# Interface variants of a minibinder against a Mesorhizobium DUF1653 protein

The target was a DUF1653 domain-containing protein from an unclassified Mesorhizobium.

Target sequence: MINRHLFHPDGRPVKVGDEVTSFRGEKYIVTGWEKTGRNRVYVRYPDETMSTEYFVSVFDLSWDSPPHA

Starting minibinder sequence: QSKNEIDQKDLKELKKDLIRLKIAVKKEVKDKEIKRRLLRAIKKLRFLAKIARSRSEFQKISHYESFVLRHYKKAVAAENQ

Computed backbone of the complex, before any changes:
């Protein structure tokens, strides 16, 4: 639970407010991520406040650290 | 690295999440028409998850599941106003 971190493909840590792009080219804003073992990131459309969740691989994100920088 | 293959851990998690969402919809969504539509969508997603064979199919199912989740959240929020 504690200290799970997501990383962008370039190795940068994911922060709330970051923009991520889906495999379809759609842009979302990160609002959080699951810390209890589920493989999810929480996102919203830029013009909405309500979040949804996606599997992290939809945005090419990875946990803890990517295999290479 | 098998970029074309479904991550089996993610698929297992998706199947579990769909069951949890079904239970939540049955329990928490009071509008009968909205409940019916959400349950039909979940049933379709569970079927698609059983037969999915490619990463592309998994990503499409995941996208649709996120859409269903969003509508579930909106329905519950409206009922709590």
């Amino acid at each position: 639970m504690i200290n799970r971190h997501l990383f962008h493909p370039d190795g940068r840590p994911v922060k709330v407010g970051d923009e991520v792009t889906s495999f379809r080219g759609e842009k979302y804003i990160v609002t959080g991520w699951e810390k209890t073992g589920r493989n999810r990131v929480y996102v919203r459309y830029p013009d909405e406040t309500m979040s949804t969740e996606y599997f992290v691989s939809v945005f090419d994100l990875s946990w803890d650290s990517p295999p290479h920088a | 690295q098998s970029k074309n293959e479904i991550d089996q851990k993610d698929l297992k998690e998706l199947k579990k999440d769909l069951i949890r969402l079904k239970i939540a919809v049955k329990k928490e969504v009071k509008d009968k028409e909205i409940k019916r539509r959400l349950l039909r969508a979940i049933k379709k997603l569970r079927f698609l998850a059983k037969i999915a064979r490619s990463r592309s199919e998994f990503q499409k199912i995941s996208h649709y599941e996120s859409f269903v989740l969003r509508h579930y959240k909106k329905a519950v929020a409206a009922e709590n106003q």

All structures and binding outcomes described here were predicted computationally, and none was measured.

## Helices 1 and 3 around target Phe23 and Phe55

The binder edit Gln59→Ile improved predicted binding and became the running best. The starting design could not be placed reliably on the target, whereas Ile59, in helix 3, rested against target Phe23 and Val58. A branched hydrocarbon probably suited this nonpolar patch better than an amide did.

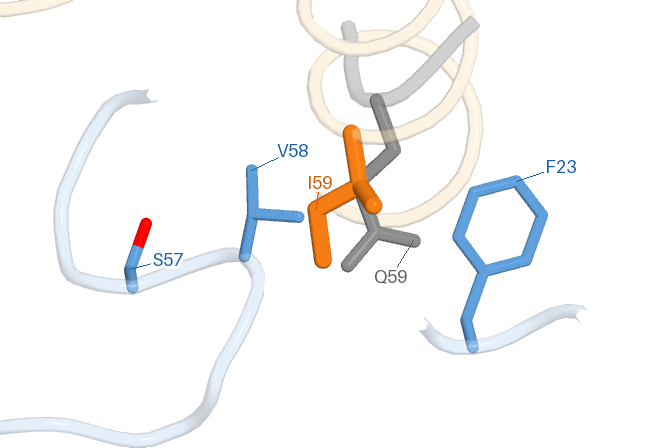
Gln59→Ile is shown with the old side chain in gray, the new one in orange, and target Phe23, Ser57 and Val58 in blue. These views use one predicted model apiece and draw its polar contacts as dashes; the text counts only contacts that most of the models share.

His63→Asn scored far below the running best. The histidine had lain against target Phe23, Arg24 and Tyr54, hydrogen bonding to the latter two. With asparagine there was no dependable binding mode, which suggested that a small amide could not replace the ring.

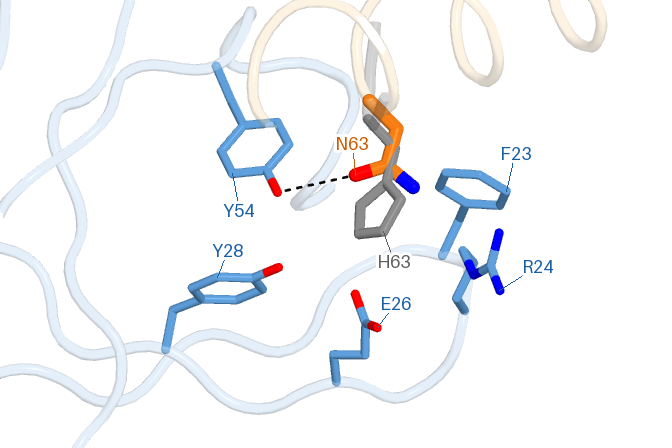
His63→Asn is shown with target Phe23, Arg24 and Tyr54.

In helix 1, Glu13→Trp reduced predicted binding. Tryptophan retained contact with target Arg38 and Phe55 and hydrogen bonded to the backbone of target Gly37, but the glutamate's salt bridges to target Arg38 and Arg40 were gone. Added bulk apparently did not compensate for the missing charge.

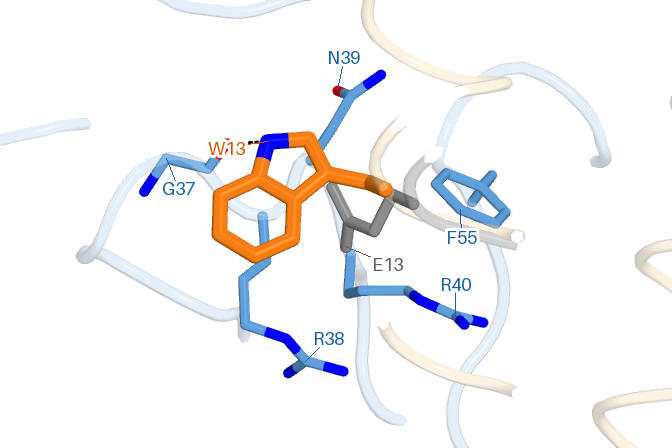
Glu13→Trp is shown with target Gly37, Arg38, Arg40 and Phe55.

Phe58→Tyr was predicted to weaken binding greatly. Binder Phe58 had packed against target Phe55, and the variant could no longer be positioned with confidence. The site may lack room or a polar partner for the added hydroxyl.

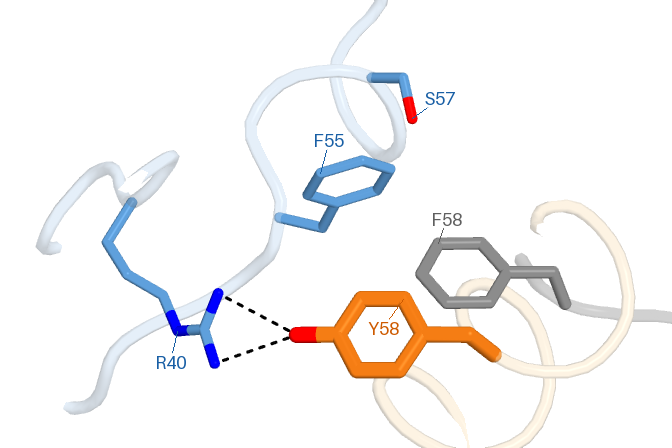
Phe58→Tyr is shown with target Arg40, Phe55 and Ser57.

Arg55→Lys + Lys60→Pro + His63→Phe scored far above the running best, and all three edits were carried forward. Phe63 gave up the histidine's hydrogen bonds but kept its packing partners and added target Val58. Pro60 touched target Phe23, as the lysine had. Lys55 only grazed target Ser57, whereas the arginine had bonded to that residue's backbone and paired with target Asp60. Elsewhere, binder Ile59, Ser62 and Leu69 gained contacts with target Ser57, Phe55 and Thr52, respectively. Closer packing may have outweighed the lost polar bonds, although no single edit could be credited.

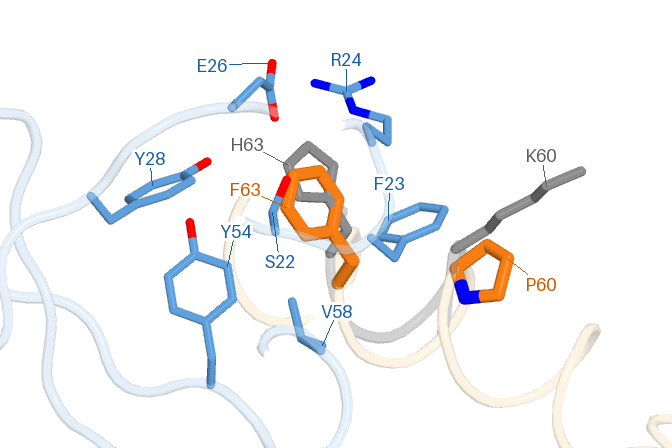
His63→Phe and Lys60→Pro are shown with target Phe23, Arg24, Tyr54 and Val58.

With Phe67→Trp, predicted binding was essentially unchanged, and the edit was not kept. Phe67 had only brushed target Arg24, Tyr28, Tyr45 and Tyr54, and tryptophan made no consistent contact. Neither ring appeared to contribute much.

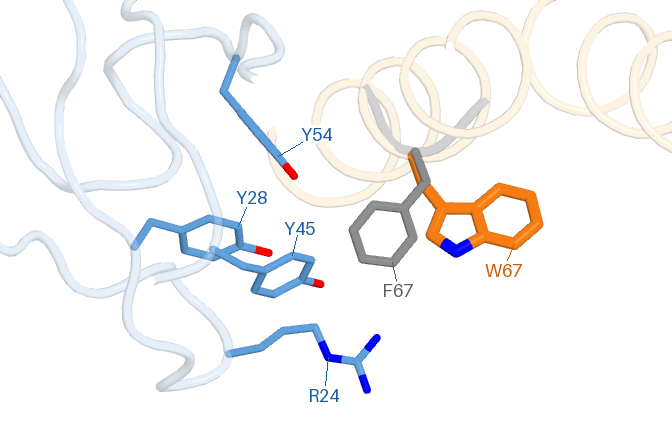
Phe67→Trp is shown with target Arg24, Tyr28, Tyr45 and Tyr54.

Ile59→His sharply reduced predicted binding. Histidine still met target Phe23 and hydrogen bonded to target Ser57, but no longer packed against target Val58. Binder Pro60 also lost target Phe23, and binder Leu69 and Arg70 lost target Thr52. As with glutamine, a polar side chain here seemed to seat helix 3 less well than isoleucine.

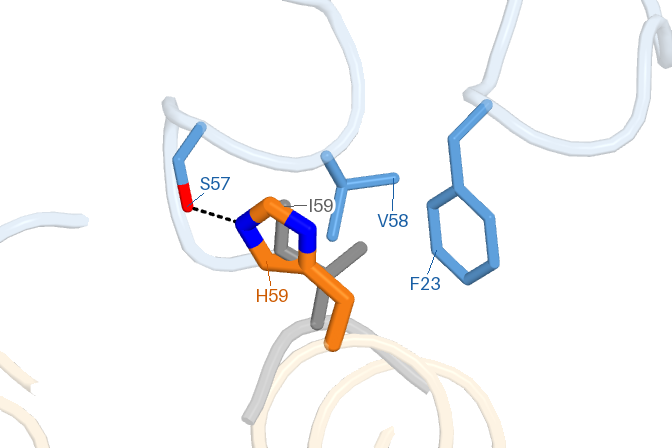
Ile59→His is shown with target Phe23, Ser57 and Val58.

## The region around target Arg38 and Arg40

Glu13→Asp + Pro60→Ala + Phe63→His scored far below the running best. Asp13 kept target Arg40 and Phe55 but lost target Arg38 and Asn39, while Ala60 preserved the contact with target Phe23. His63 gained a hydrogen bond to target Glu26 and lost the packing on target Val58. Links from binder Tyr64 to target Arg24 and from binder Glu65 to target Arg40 also disappeared. This variant alone could not separate the effects of its edits.

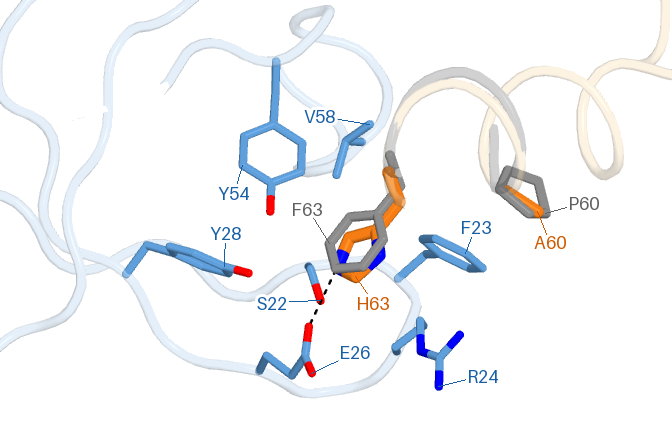
Phe63→His and Pro60→Ala are shown with target Phe23, Glu26, Tyr54 and Val58.

Asp17→Gln caused a large reduction in predicted binding. The aspartate had formed salt bridges with target Arg38 and Arg40, though it lay near the like-charged target Glu53. Glutamine hydrogen bonded to Glu53 instead, and binder Glu13 lost its contacts with target Arg38 and Asn39. In this design, attraction to the arginines seemed to matter more than any repulsion from Glu53.

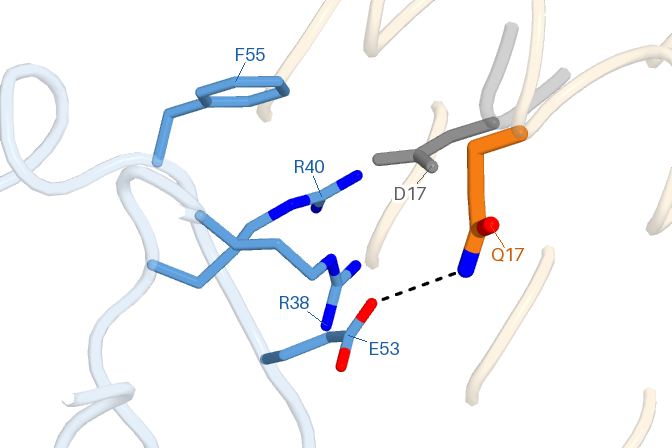
Asp17→Gln is shown with target Arg38, Arg40 and Glu53.

On its own, Glu13→Asp was predicted to weaken binding severely, so it could have accounted for the drop in the earlier combination. Aspartate again held target Arg40 and Phe55 but lost the packing on target Arg38 and the hydrogen bond to the backbone of target Asn39. Binder Glu65 also lost its salt bridge, and binder Leu69 and Arg70 came away from target Thr52. Together with the tryptophan variant, this suggested that position 13 needed both negative charge and the reach of glutamate's extra methylene.

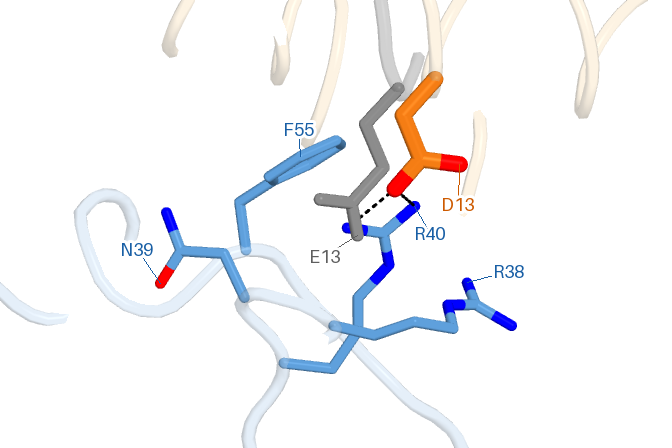
Glu13→Asp is shown with target Arg38, Asn39, Arg40 and Phe55.

## The C-terminal half of helix 3

Phe67→Glu improved predicted binding and was added to the running best. Where the phenyl ring had made only glancing contact, glutamate hydrogen bonded to target Tyr45 and Tyr54 and lay against Tyr45. Binder Ser66 also gained a hydrogen bond to target Arg40. Tyrosine hydroxyls are good donors to a carboxylate, which may explain why an acid did better here than either aromatic residue.

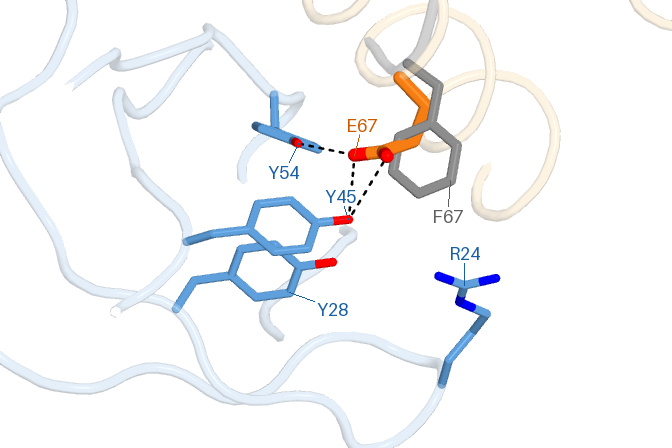
Phe67→Glu is shown with target Arg24, Tyr28, Tyr45 and Tyr54.

Val76→Ile scored about level with the running best and was not retained. Neither side chain engaged the target consistently, as expected for a position outside the interface.

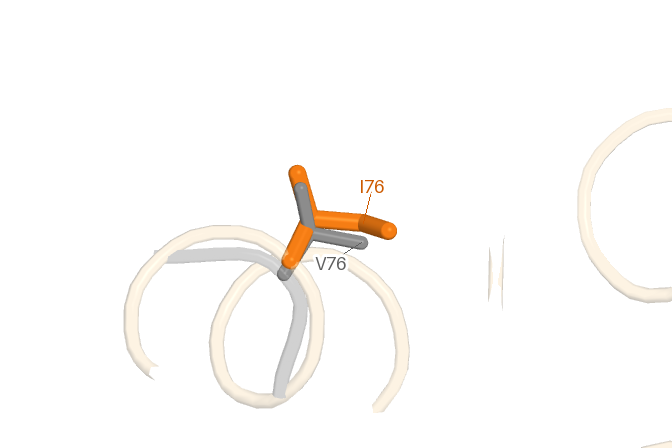
Val76→Ile is shown with no target residue near enough to draw.

For Arg70→Asn, predicted binding was reduced. Arginine had stretched across target Tyr45, Met50 and Thr52 and formed a salt bridge with target Glu48. Asparagine reached only Thr52, and binder Glu67 stopped packing against Tyr45. Both length and positive charge probably helped at this position.

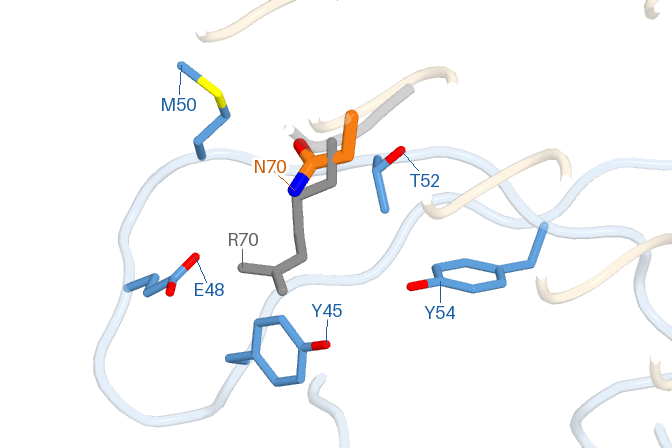
Arg70→Asn is shown with target Tyr45, Glu48, Met50 and Thr52.

## The central patch and its surroundings

Ile59→Gln + Ser62→Leu + Lys74→Asn scored far below the running best, and no reliable complex was obtained. Beforehand, Ile59 had covered target Phe23, Ser57 and Val58, Ser62 had touched target Phe55, and Lys74 had paired with target Glu48 while lying on target Met50. The return to Gln59 was a plausible cause, given the starting design's behavior, but the bulkier leucine or the lost charge could also have contributed.

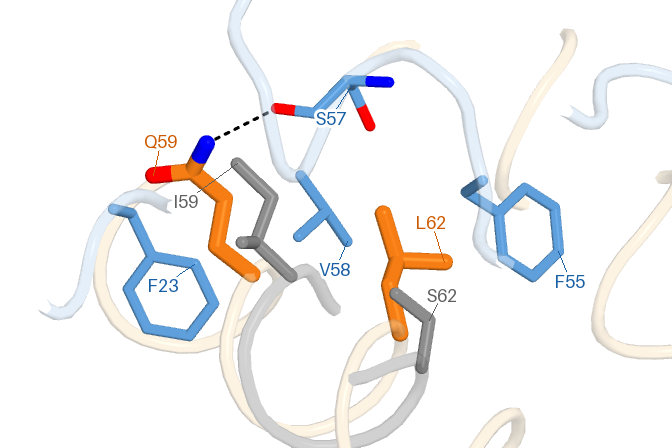
Ile59→Gln and Ser62→Leu are shown with target Phe23, Phe55, Ser57 and Val58.

Glu28→Lys left predicted binding about the same and was not adopted. This helix 1 position had no lasting target contact with either charge. The hydrogen bond from binder Ser66 to target Arg40 disappeared at little apparent cost.

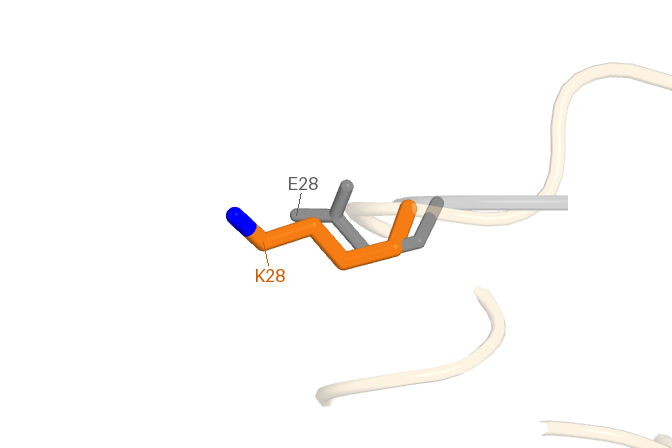
Glu28→Lys is shown with no target residue in drawing range.

Phe63→Val greatly reduced predicted binding. Valine touched target Phe23, Tyr54 and Val58 but not target Arg24. Nearby, binder Ile59 lost target Ser57 and Val58, and binder Pro60 lost target Phe23. New contacts from binder Glu13 and Ser66 did not make up the difference. Alongside the asparagine variant, this pointed to a need for a broad, flat ring, since nonpolar character alone was insufficient.

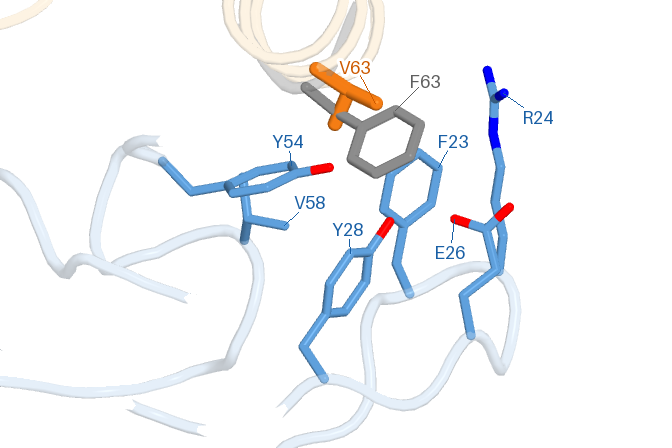
Phe63→Val is shown with target Phe23, Arg24, Tyr54 and Val58.

Asp17→Gln, now made in the design carrying Glu67, left predicted binding roughly unchanged, and Asp17 was kept. Glutamine only skimmed target Arg38 and Arg40, with no salt bridges, and binder Ser66 lost its bond to Arg40. Unlike before, binder Glu13 kept its contacts. Anchoring by Glu67 may have made the interface more tolerant, but the contacts did not fully explain the different outcomes.

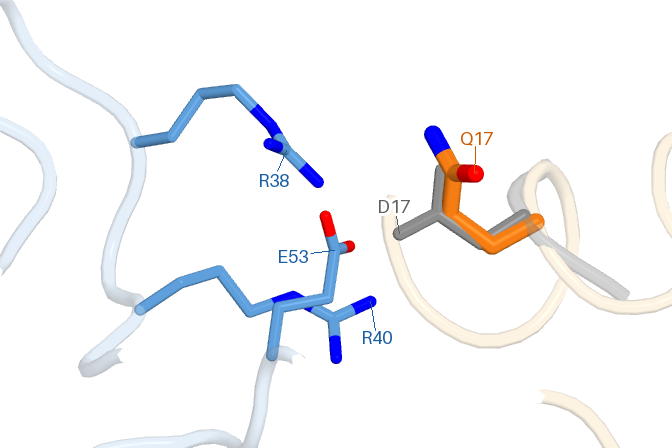
Asp17→Gln is shown beside target Arg38, Arg40 and Glu53.

Ser62→Ala + Glu65→Asp + Arg70→Ser scored below the running best. Ala62 still touched target Phe55, but the shorter Asp65 lost the salt bridge to target Arg40. Ser70 retained target Thr52 while giving up target Tyr45, Glu48 and Met50, and binder Glu13 lost its salt bridge to target Arg38. The losses at position 70 resembled those with asparagine, although each edit's share remained unresolved.

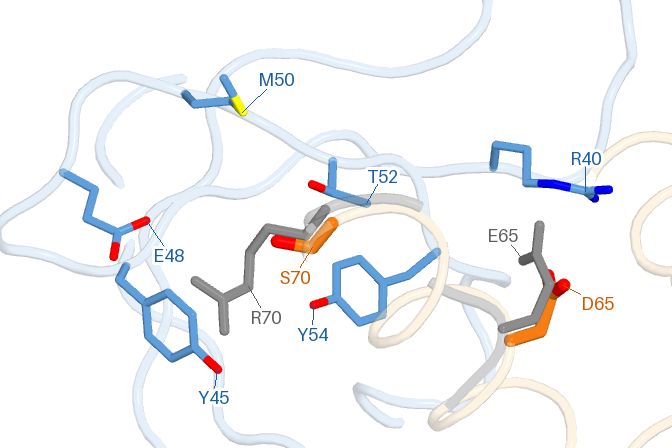
Arg70→Ser and Glu65→Asp are shown with target Arg40, Tyr45, Glu48, Met50 and Thr52.

## The whole interface

The best design overall carried Arg55→Lys + Gln59→Ile + Lys60→Pro + His63→Phe + Phe67→Glu. It scored far above the starting design, and its interface was predicted with confidence.

Final sequence: QSKNEIDQKDLKELKKDLIRLKIAVKKEVKDKEIKRRLLRAIKKLRFLAKIARSKSEFIPISFYESEVLRHYKKAVAAENQ

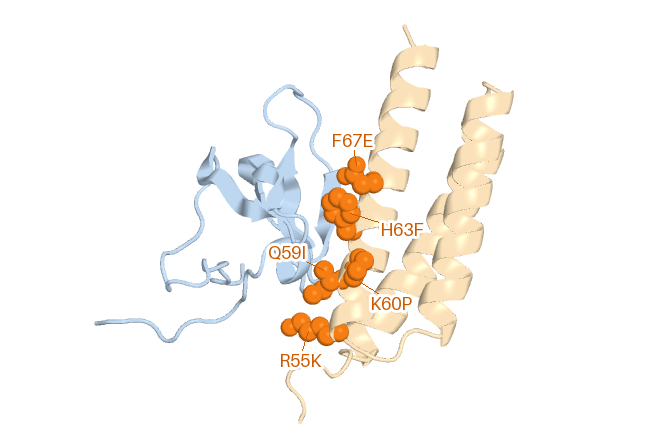
The final complex is shown with the target in pale blue, the binder in pale orange, and side chains that differ from the start as orange spheres.

Against this target, the predictions favored a nonpolar center on binder helix 3: isoleucine at 59 on target Phe23 and Val58, an aromatic ring at 63 against target Phe23, Arg24 and Tyr54, and phenylalanine at 58 on target Phe55. The best design had Phe63 and Pro60, although their individual advantages over histidine and lysine were not isolated.

Around that center, they favored charged side chains long enough to reach their partners: glutamate at 13 for target Arg38 and Arg40, glutamate at 67 for target Tyr45 and Tyr54, and arginine at 70 for target Glu48 and Met50. Binder Asp17 mattered greatly in one background and little in another. Binder Glu65 and Lys74 supplied further salt bridges but were edited only in combinations.

The predictions argued against polar residues at 59, small residues at 63, tyrosine at 58, a shorter or uncharged residue at 13, and short neutral residues at 70. The edits at 28 and 76, away from the target, offered no predicted gain.